Client: How does a binder grip a site where two tyrosine rings lie among small polar groups and mostly positive charges? It has to cover greasy surface while satisfying groups that would otherwise bond to water. The target is an HTH cro/C1-type domain-containing protein.

Target sequence: MNNFTEVLDTITRLIDSKKVSNYRIQKDTGVSYGAISELRNGKRKIKNLTLDTAEKLYNYQKQIDKENE

Starting minibinder, 94 residues: SSVEAGMTEGQLRAKKRAGIQIAYKVLERKIREFGPNISALAKMNFLRSNKEQLGKDVKKEILANGPLSEARVDAIVDEVIDDLALHHELEAQQ

Predicted starting complex, target first:
Amino acid sequence: MNNFTEVLDTITRLIDSKKVSNYRIQKDTGVSYGAISELRNGKRKIKNLTLDTAEKLYNYQKQIDKENE
Amino acid sequence: SSVEAGMTEGQLRAKKRAGIQIAYKVLERKIREFGPNISALAKMNFLRSNKEQLGKDVKKEILANGPLSEARVDAIVDEVIDDLALHHELEAQQ
């Protein structure tokens, strides 16, 4: 798996998760509720995120992964 | 809808963002009025059991802030109430 595929897959896990609310993601990352909602309902694509937004969501899911080890 | 005619995508997005902020403010106030310092489980149950009336209250406040269609406000209200209830459900499981 290359680094870009790993980033996309990691963010996909966050977007598909039933274990974290839009409210909590916004509170913890600063990424807007509207952006998270559009990603989760398919109106916005992960591959079209800015690098800044993608980094925030990626790091957040990686933090969740580490905390669940 | 005719209410949103002439709005740019940026203006619409800004009005939606403001509506979401209003929704959270109203819902948090309603929870406090129902019972200060109640458990996460109680907050979830309150939101889900009273969703219809809470939705009407939130919708009224959002529409007072500016022009969004009623259909769009209904969608915002429905999603935000469910998301906040999910938030408290998840807190109750920890």
């Amino acid at each position: 798996m290359n680094n870009f595929t790993e980033v996309l897959d990691t963010i996909t896990r966050l977007i598909d998760s039933k274990k974290v609310s839009n409210y909590r993601i916004q509170k913890d990352t600063g990424v807007s509720y509207g952006a998270i909602s559009e990603l989760r309902n398919g109106k916005r694509k992960i591959k079209n995120l800015t690098l800044d937004t993608a980094e925030k969501l990626y790091n957040y899911q990686k933090q969740i992964d580490k905390e669940n080890e | 809808s005719s209410v949103e005619a002439g709005m740019t995508e940026g203006q619409l997005r800004a009005k939606k963002r403001a509506g979401i902020q209003i929704a959270y403010k109203v819902l948090e106030r309603k929870i406090r009025e129902f019972g200060p310092n109640i458990s996460a489980l109680a907050k979830m149950n309150f939101l889900r059991s009273n969703k219809e009336q809470l939705g009407k209250d939130v919708k009224k406040e959002i529409l007072a802030n500016g022009p969004l269609s009623e259909a769009r406000v209904d969608a915002i209200v429905d999603e935000v109430i469910d998301d906040l209830a999910l938030h408290h459900e998840l807190e109750a499981q920890q």

Consultant: The structures are computer models and the binding effects are predicted from them, so neither is measured. The binder meets the target's Tyr23, Tyr33 and their neighbours with its first and third helices. Each design is compared with the parent sequence, meaning the best one so far.

Client: What happens with D83F and L90P?

Consultant: The modelled interaction gets much weaker, with no reliable binding arrangement. In the binder's third helix, Asp83 hydrogen-bonds to the target backbone at Asn22 and Tyr23, while Leu90 rests against target Lys19 and Val20. Phenylalanine cannot make those bonds and proline disrupts helices, so either could be responsible.

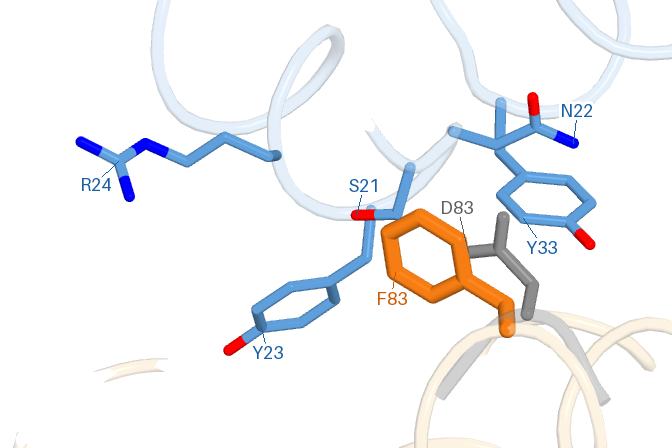
D83F overlaid on the parent pose near target Asn22, Tyr23 and Tyr33, with the old side chain gray, the new one orange and target residues blue. Dashes in these pictures mark polar contacts in a single prediction; the discussion ignores those that don't recur across predictions.

Client: And H87L with L90K?

Consultant: They are expected to reduce affinity sharply. Binder His87 hydrogen-bonds to target Ser21 and lies against Tyr23 and Arg24. Leucine cannot supply that bond, and Lys90 would bring positive charge near target Lys19. Both are inferences, since the variant's placement is uncertain.

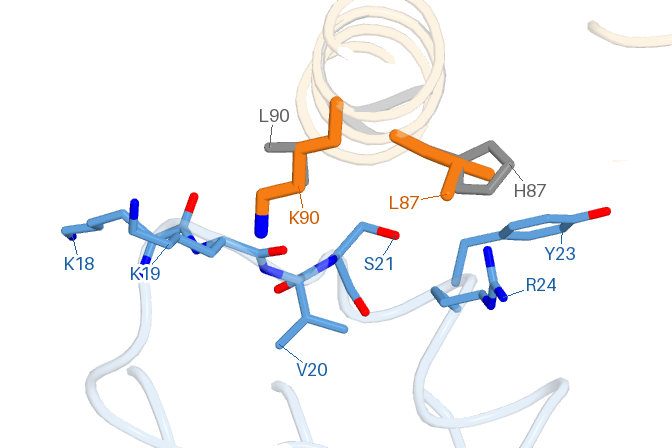
H87L and L90K overlaid on the parent pose near target Lys19, Ser21, Tyr23 and Arg24.

Client: What about E79R?

Consultant: It underperforms badly in silico and finds no convincing fit. Binder Glu79, also in the third helix, touches target Tyr33 and hydrogen-bonds to Ser37. A longer, positive side chain probably cannot replace that acceptor.

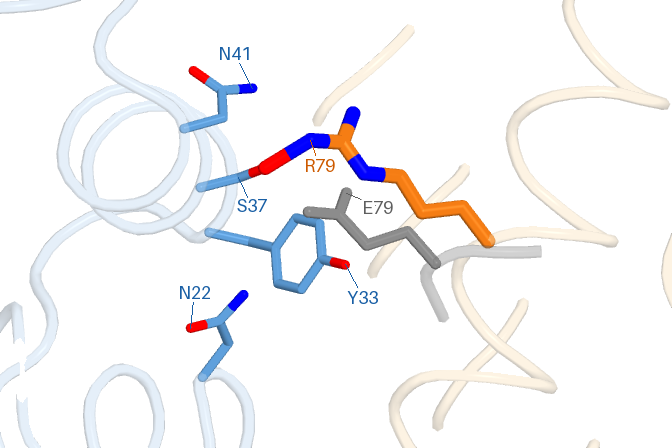
E79R beside target Tyr33, Ser37 and Asn41.

Client: How does V3S fare?

Consultant: Predicted binding is essentially unchanged, and the mutation is not kept. Neither valine nor serine in this binder loop makes lasting contact with the target.

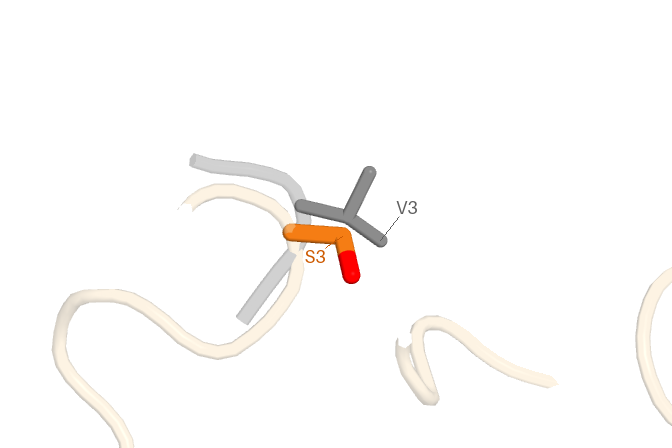
V3S, with no target residue close enough to draw.

Client: What does D83Q do?

Consultant: It is predicted to weaken binding greatly. Glutamine keeps the bond to the target's Asn22 backbone but loses the one to Tyr23 and the Ser21 contact, although binder Glu79 gains a hydrogen bond to target Tyr33. Aspartate's short, charged side chain seems better matched to this stretch of backbone.

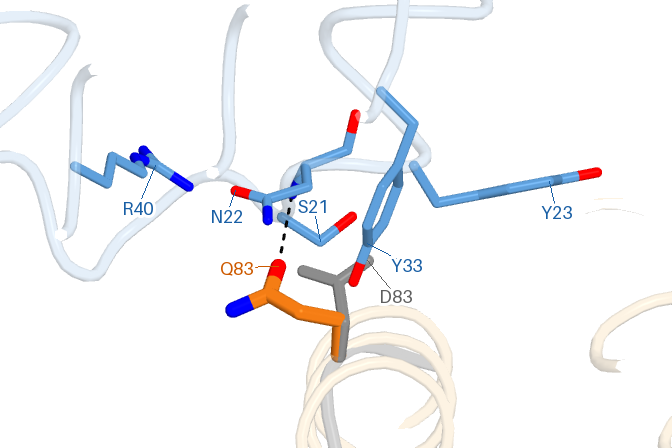
D83Q beside target Ser21, Asn22, Tyr23 and Tyr33.

Client: And V80I together with D83L?

Consultant: The pair is expected to hurt severely, and no dependable complex emerges. Binder Val80 and Asp83 both lean on target Tyr33. Leucine would forfeit aspartate's hydrogen bonds, a plausible cause, but isoleucine's effect cannot be separated.

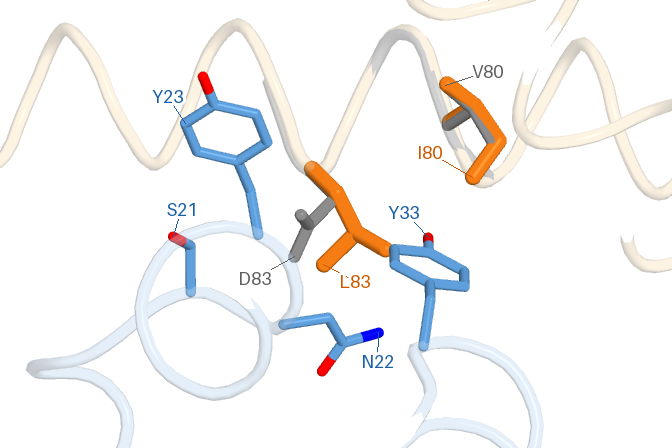
V80I and D83L overlaid on the parent pose near target Asn22, Tyr23 and Tyr33.

Client: Suppose D83L comes with L86R instead?

Consultant: Again the modelled interaction gets far weaker, without a settled pose. Besides removing the aspartate, this replaces binder Leu86, which touches target Ser21, with a positive charge near the target's lysines. Either may contribute.

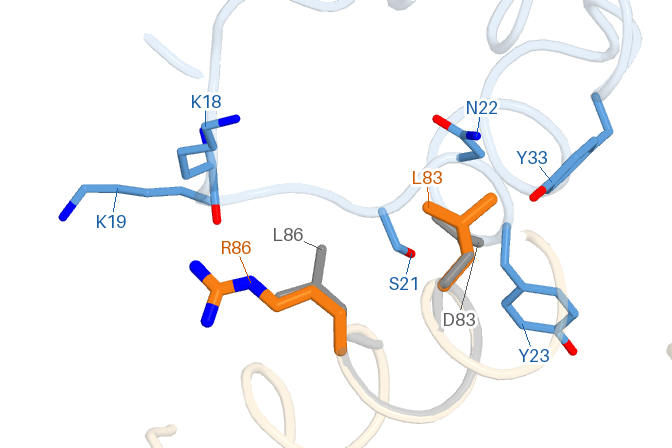
D83L and L86R overlaid on the parent pose near target Lys19, Ser21 and Asn22.

Client: What about D83W and L86S?

Consultant: This design underperforms by a wide margin in silico and cannot be placed reliably. Bulky tryptophan probably fits poorly where aspartate meets the target backbone, and serine offers target Ser21 less surface than leucine does.

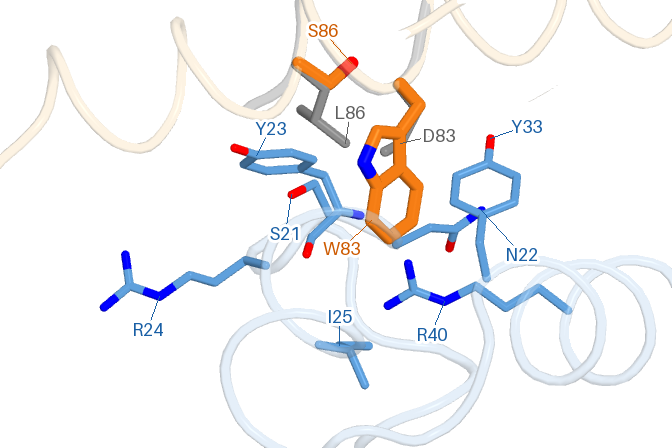
D83W and L86S overlaid on the parent pose near target Ser21, Asn22 and Tyr33.

Client: How does E79H compare with the parent sequence?

Consultant: A large drop in affinity is expected, with no trustworthy geometry. Histidine can hydrogen-bond, but like arginine it lacks glutamate's negative charge and shape, which the area around target Ser37 appears to prefer.

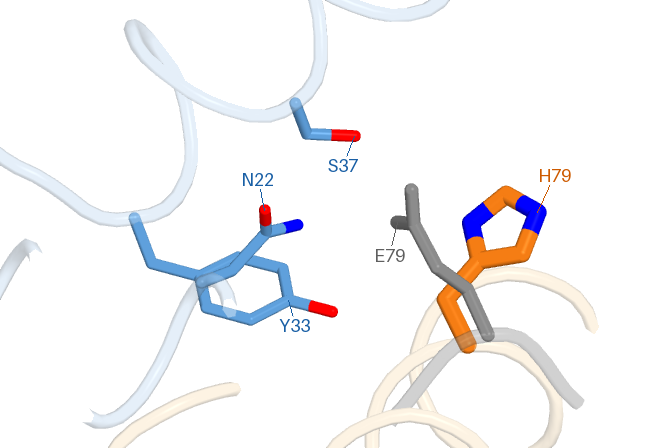
E79H beside target Asn22, Tyr33 and Ser37.

Client: And L90F?

Consultant: It is predicted to weaken binding substantially. The ring keeps contact with target Lys19 but loses Val20, even as binder Glu79 gains a bond to target Tyr33. Leucine's branched shape may fit here better than a flat ring.

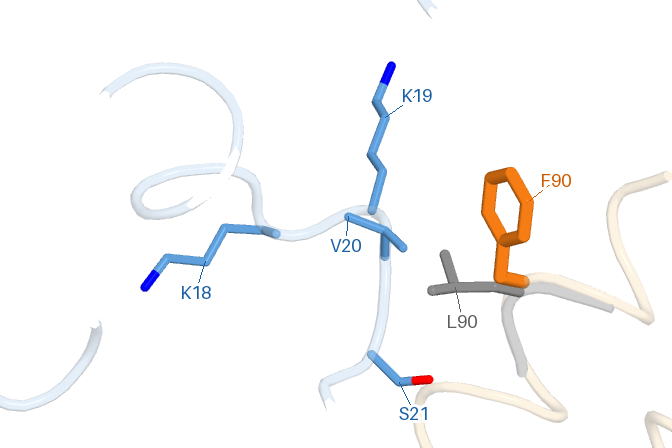
L90F beside target Lys19 and Val20.

Client: What happens with V80K?

Consultant: It is expected to hurt a great deal, leaving the binding mode unresolved. Binder Val80 gives target Tyr33 a nonpolar neighbour, and burying a charge there is probably costly.

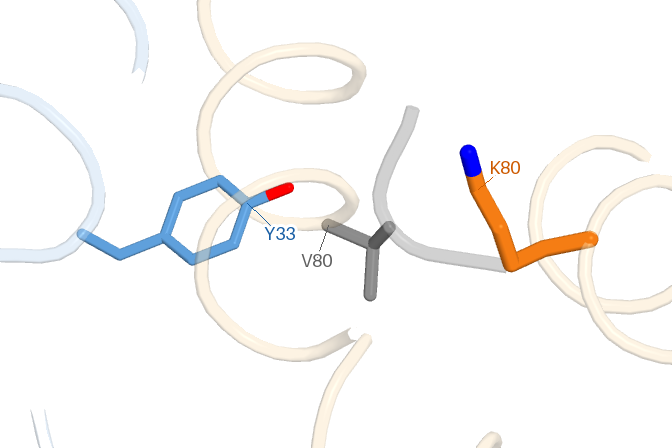
V80K overlaid on the parent pose near target Tyr33.

Client: And with V80L?

Consultant: The modelled interaction gets much stronger, and this becomes the parent sequence. Leucine still lies against target Tyr33, perhaps filling the space better with its longer reach. Binder Glu79 gains a hydrogen bond to that tyrosine, but the bond also appears with D83Q and L90F, so it is not sufficient alone. Meanwhile, binder Tyr24 loses contact with target Tyr33, and binder Glu28 loses its bond to target Tyr23.

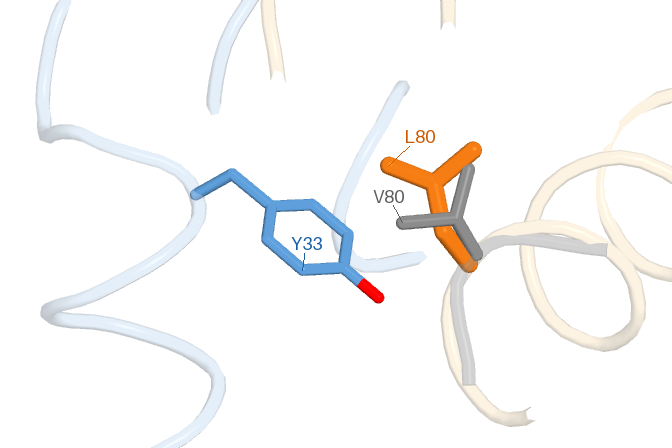
V80L beside target Tyr33.

Client: What do R17E and Y24I do in the first helix?

Consultant: Together they are expected to enhance affinity, and both join V80L in the parent sequence. Binder Arg17 only grazes target Ser32, whereas Glu17 sits against it and hydrogen-bonds to both it and the target's Gly34 backbone. Binder Ile24 retains the contact with target Tyr23. Elsewhere, binder Arg13 gains a salt bridge to target Glu38, and binder Gln21 and Glu28 bond to target Gln26 and Tyr23, respectively. Glutamate plausibly suits the hydroxyl and backbone donors, but neither mutation can be credited alone.

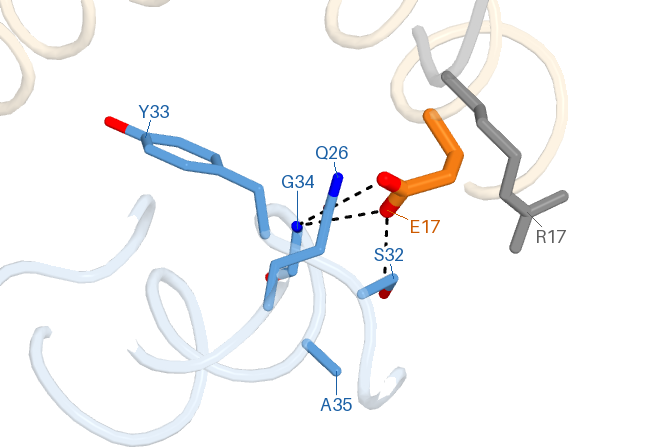
R17E beside target Ser32 and Gly34.

Client: What about E91L?

Consultant: It performs about level with the parent sequence in silico and is not carried forward. Binder Glu91 loses its salt bridge to target Arg24, which leucine only brushes. Binder Leu86 gains contact with target Ser21, while binder Glu79 loses a bond to target Asn41. The salt bridge may add little, perhaps because water competes for the charges.

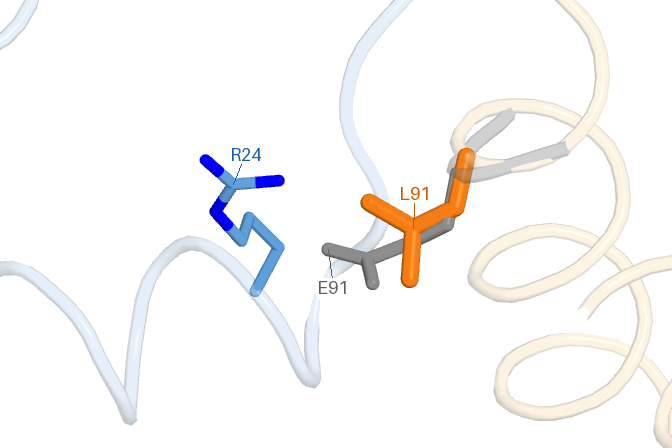
E91L beside target Arg24.

Client: How do E28W and L84Y fare?

Consultant: They are predicted to weaken binding. Tryptophan gives up binder Glu28's hydrogen bond to target Tyr23 and finds no stable partner, while binder Tyr84 touches that ring as Leu84 does. The lost bond or the extra bulk could be the cost.

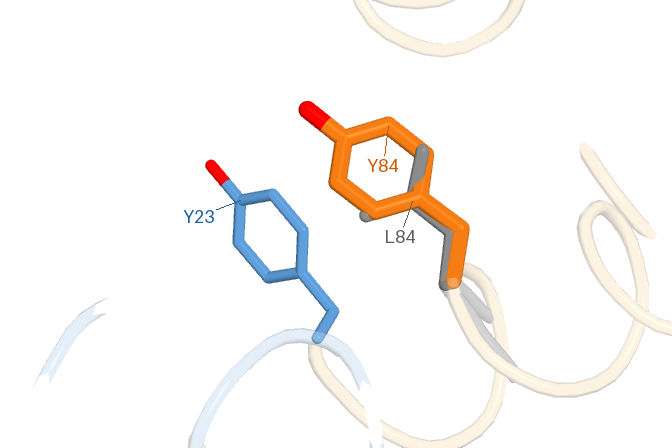
L84Y beside target Tyr23.

Client: And E17H with Q21Y?

Consultant: That design underperforms in silico. Binder His17 touches target Gly34 but lacks glutamate's bonds to it and Ser32, and binder Tyr21 loses glutamine's bond to target Gln26. A new salt bridge from binder Glu28 to target Lys27 apparently fails to compensate.

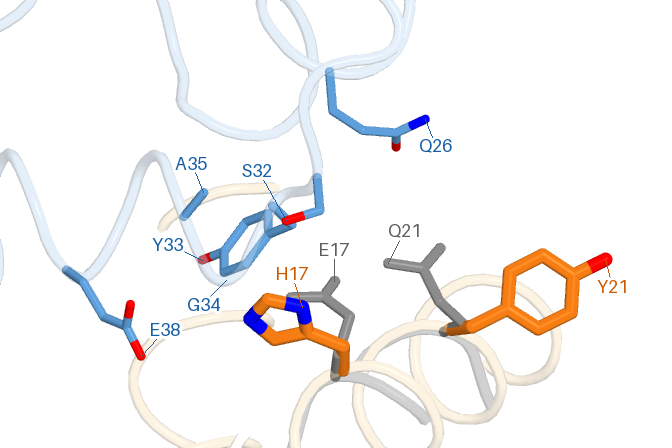
E17H and Q21Y beside target Gln26, Ser32 and Gly34.

Client: What does L84N do?

Consultant: It is expected to reduce affinity steeply, and the binder has no clear docking position. Binder Leu84 covers part of target Tyr23, a job for which small, polar asparagine is probably ill suited.

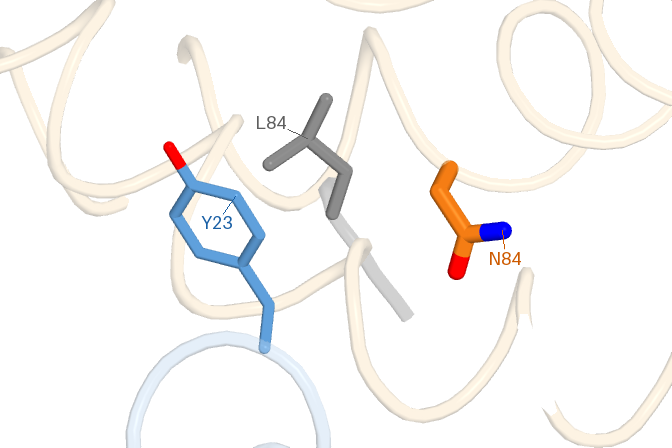
L84N overlaid on the parent pose near target Tyr23.

Client: And I24D?

Consultant: The modelled interaction gets weaker. Aspartate hardly reaches target Tyr23, which isoleucine rests against, and binder Gln21 and Glu28 lose their hydrogen bonds to the target. Binder Glu17 also sits less closely against target Ser32. Nonpolar contact here may steady the first helix's polar interactions.

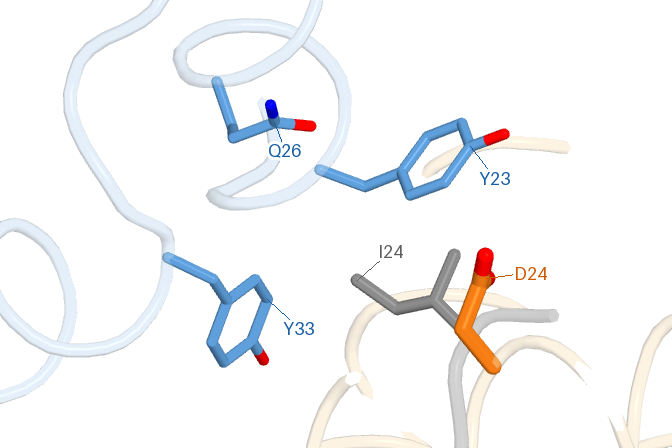
I24D beside target Tyr23, Gln26 and Tyr33.

Client: Which design ranks highest overall?

Consultant: The one carrying R17E, Y24I and V80L. It far outperforms the starting design in silico, and its interface is predicted with confidence.

Final sequence: SSVEAGMTEGQLRAKKEAGIQIAIKVLERKIREFGPNISALAKMNFLRSNKEQLGKDVKKEILANGPLSEARVDAIVDELIDDLALHHELEAQQ

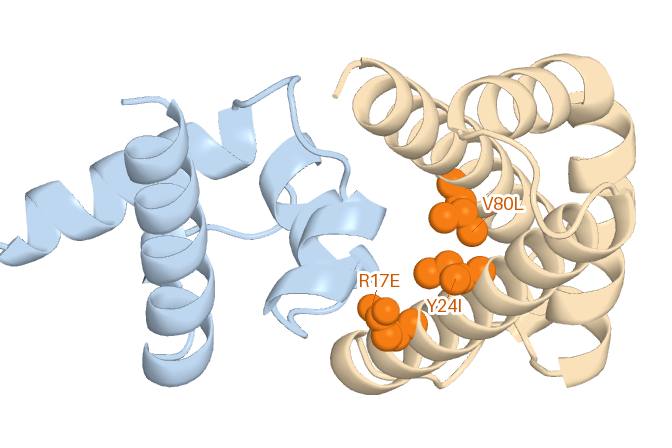
The final complex, with the target pale blue, the binder pale orange and the R17E, Y24I and V80L side chains as orange spheres.

Client: So what does this target want from a binder?

Consultant: The predictions favor aliphatic side chains against its tyrosines: binder Leu80, alongside Ile20, on target Tyr33, and binder Ile24 and Leu84 on target Tyr23. Binder Leu90 suits target Lys19 and Val20.

Around these, they favor well-placed carboxylates: binder Asp83 at the target's Asn22 and Tyr23 backbone, and binder Glu79 among target Tyr33, Ser37 and Asn41. The binder's polar Glu17, Gln21, Glu28 and His87 also look useful, though that evidence comes from paired mutations. Binder positions 3 and 91 tolerate the substitutions tried.

On the binder, the predictions argue against replacing Asp83 or Glu79, putting charged or small polar side chains at 24, 80 or 84, and exchanging Leu90 for phenylalanine.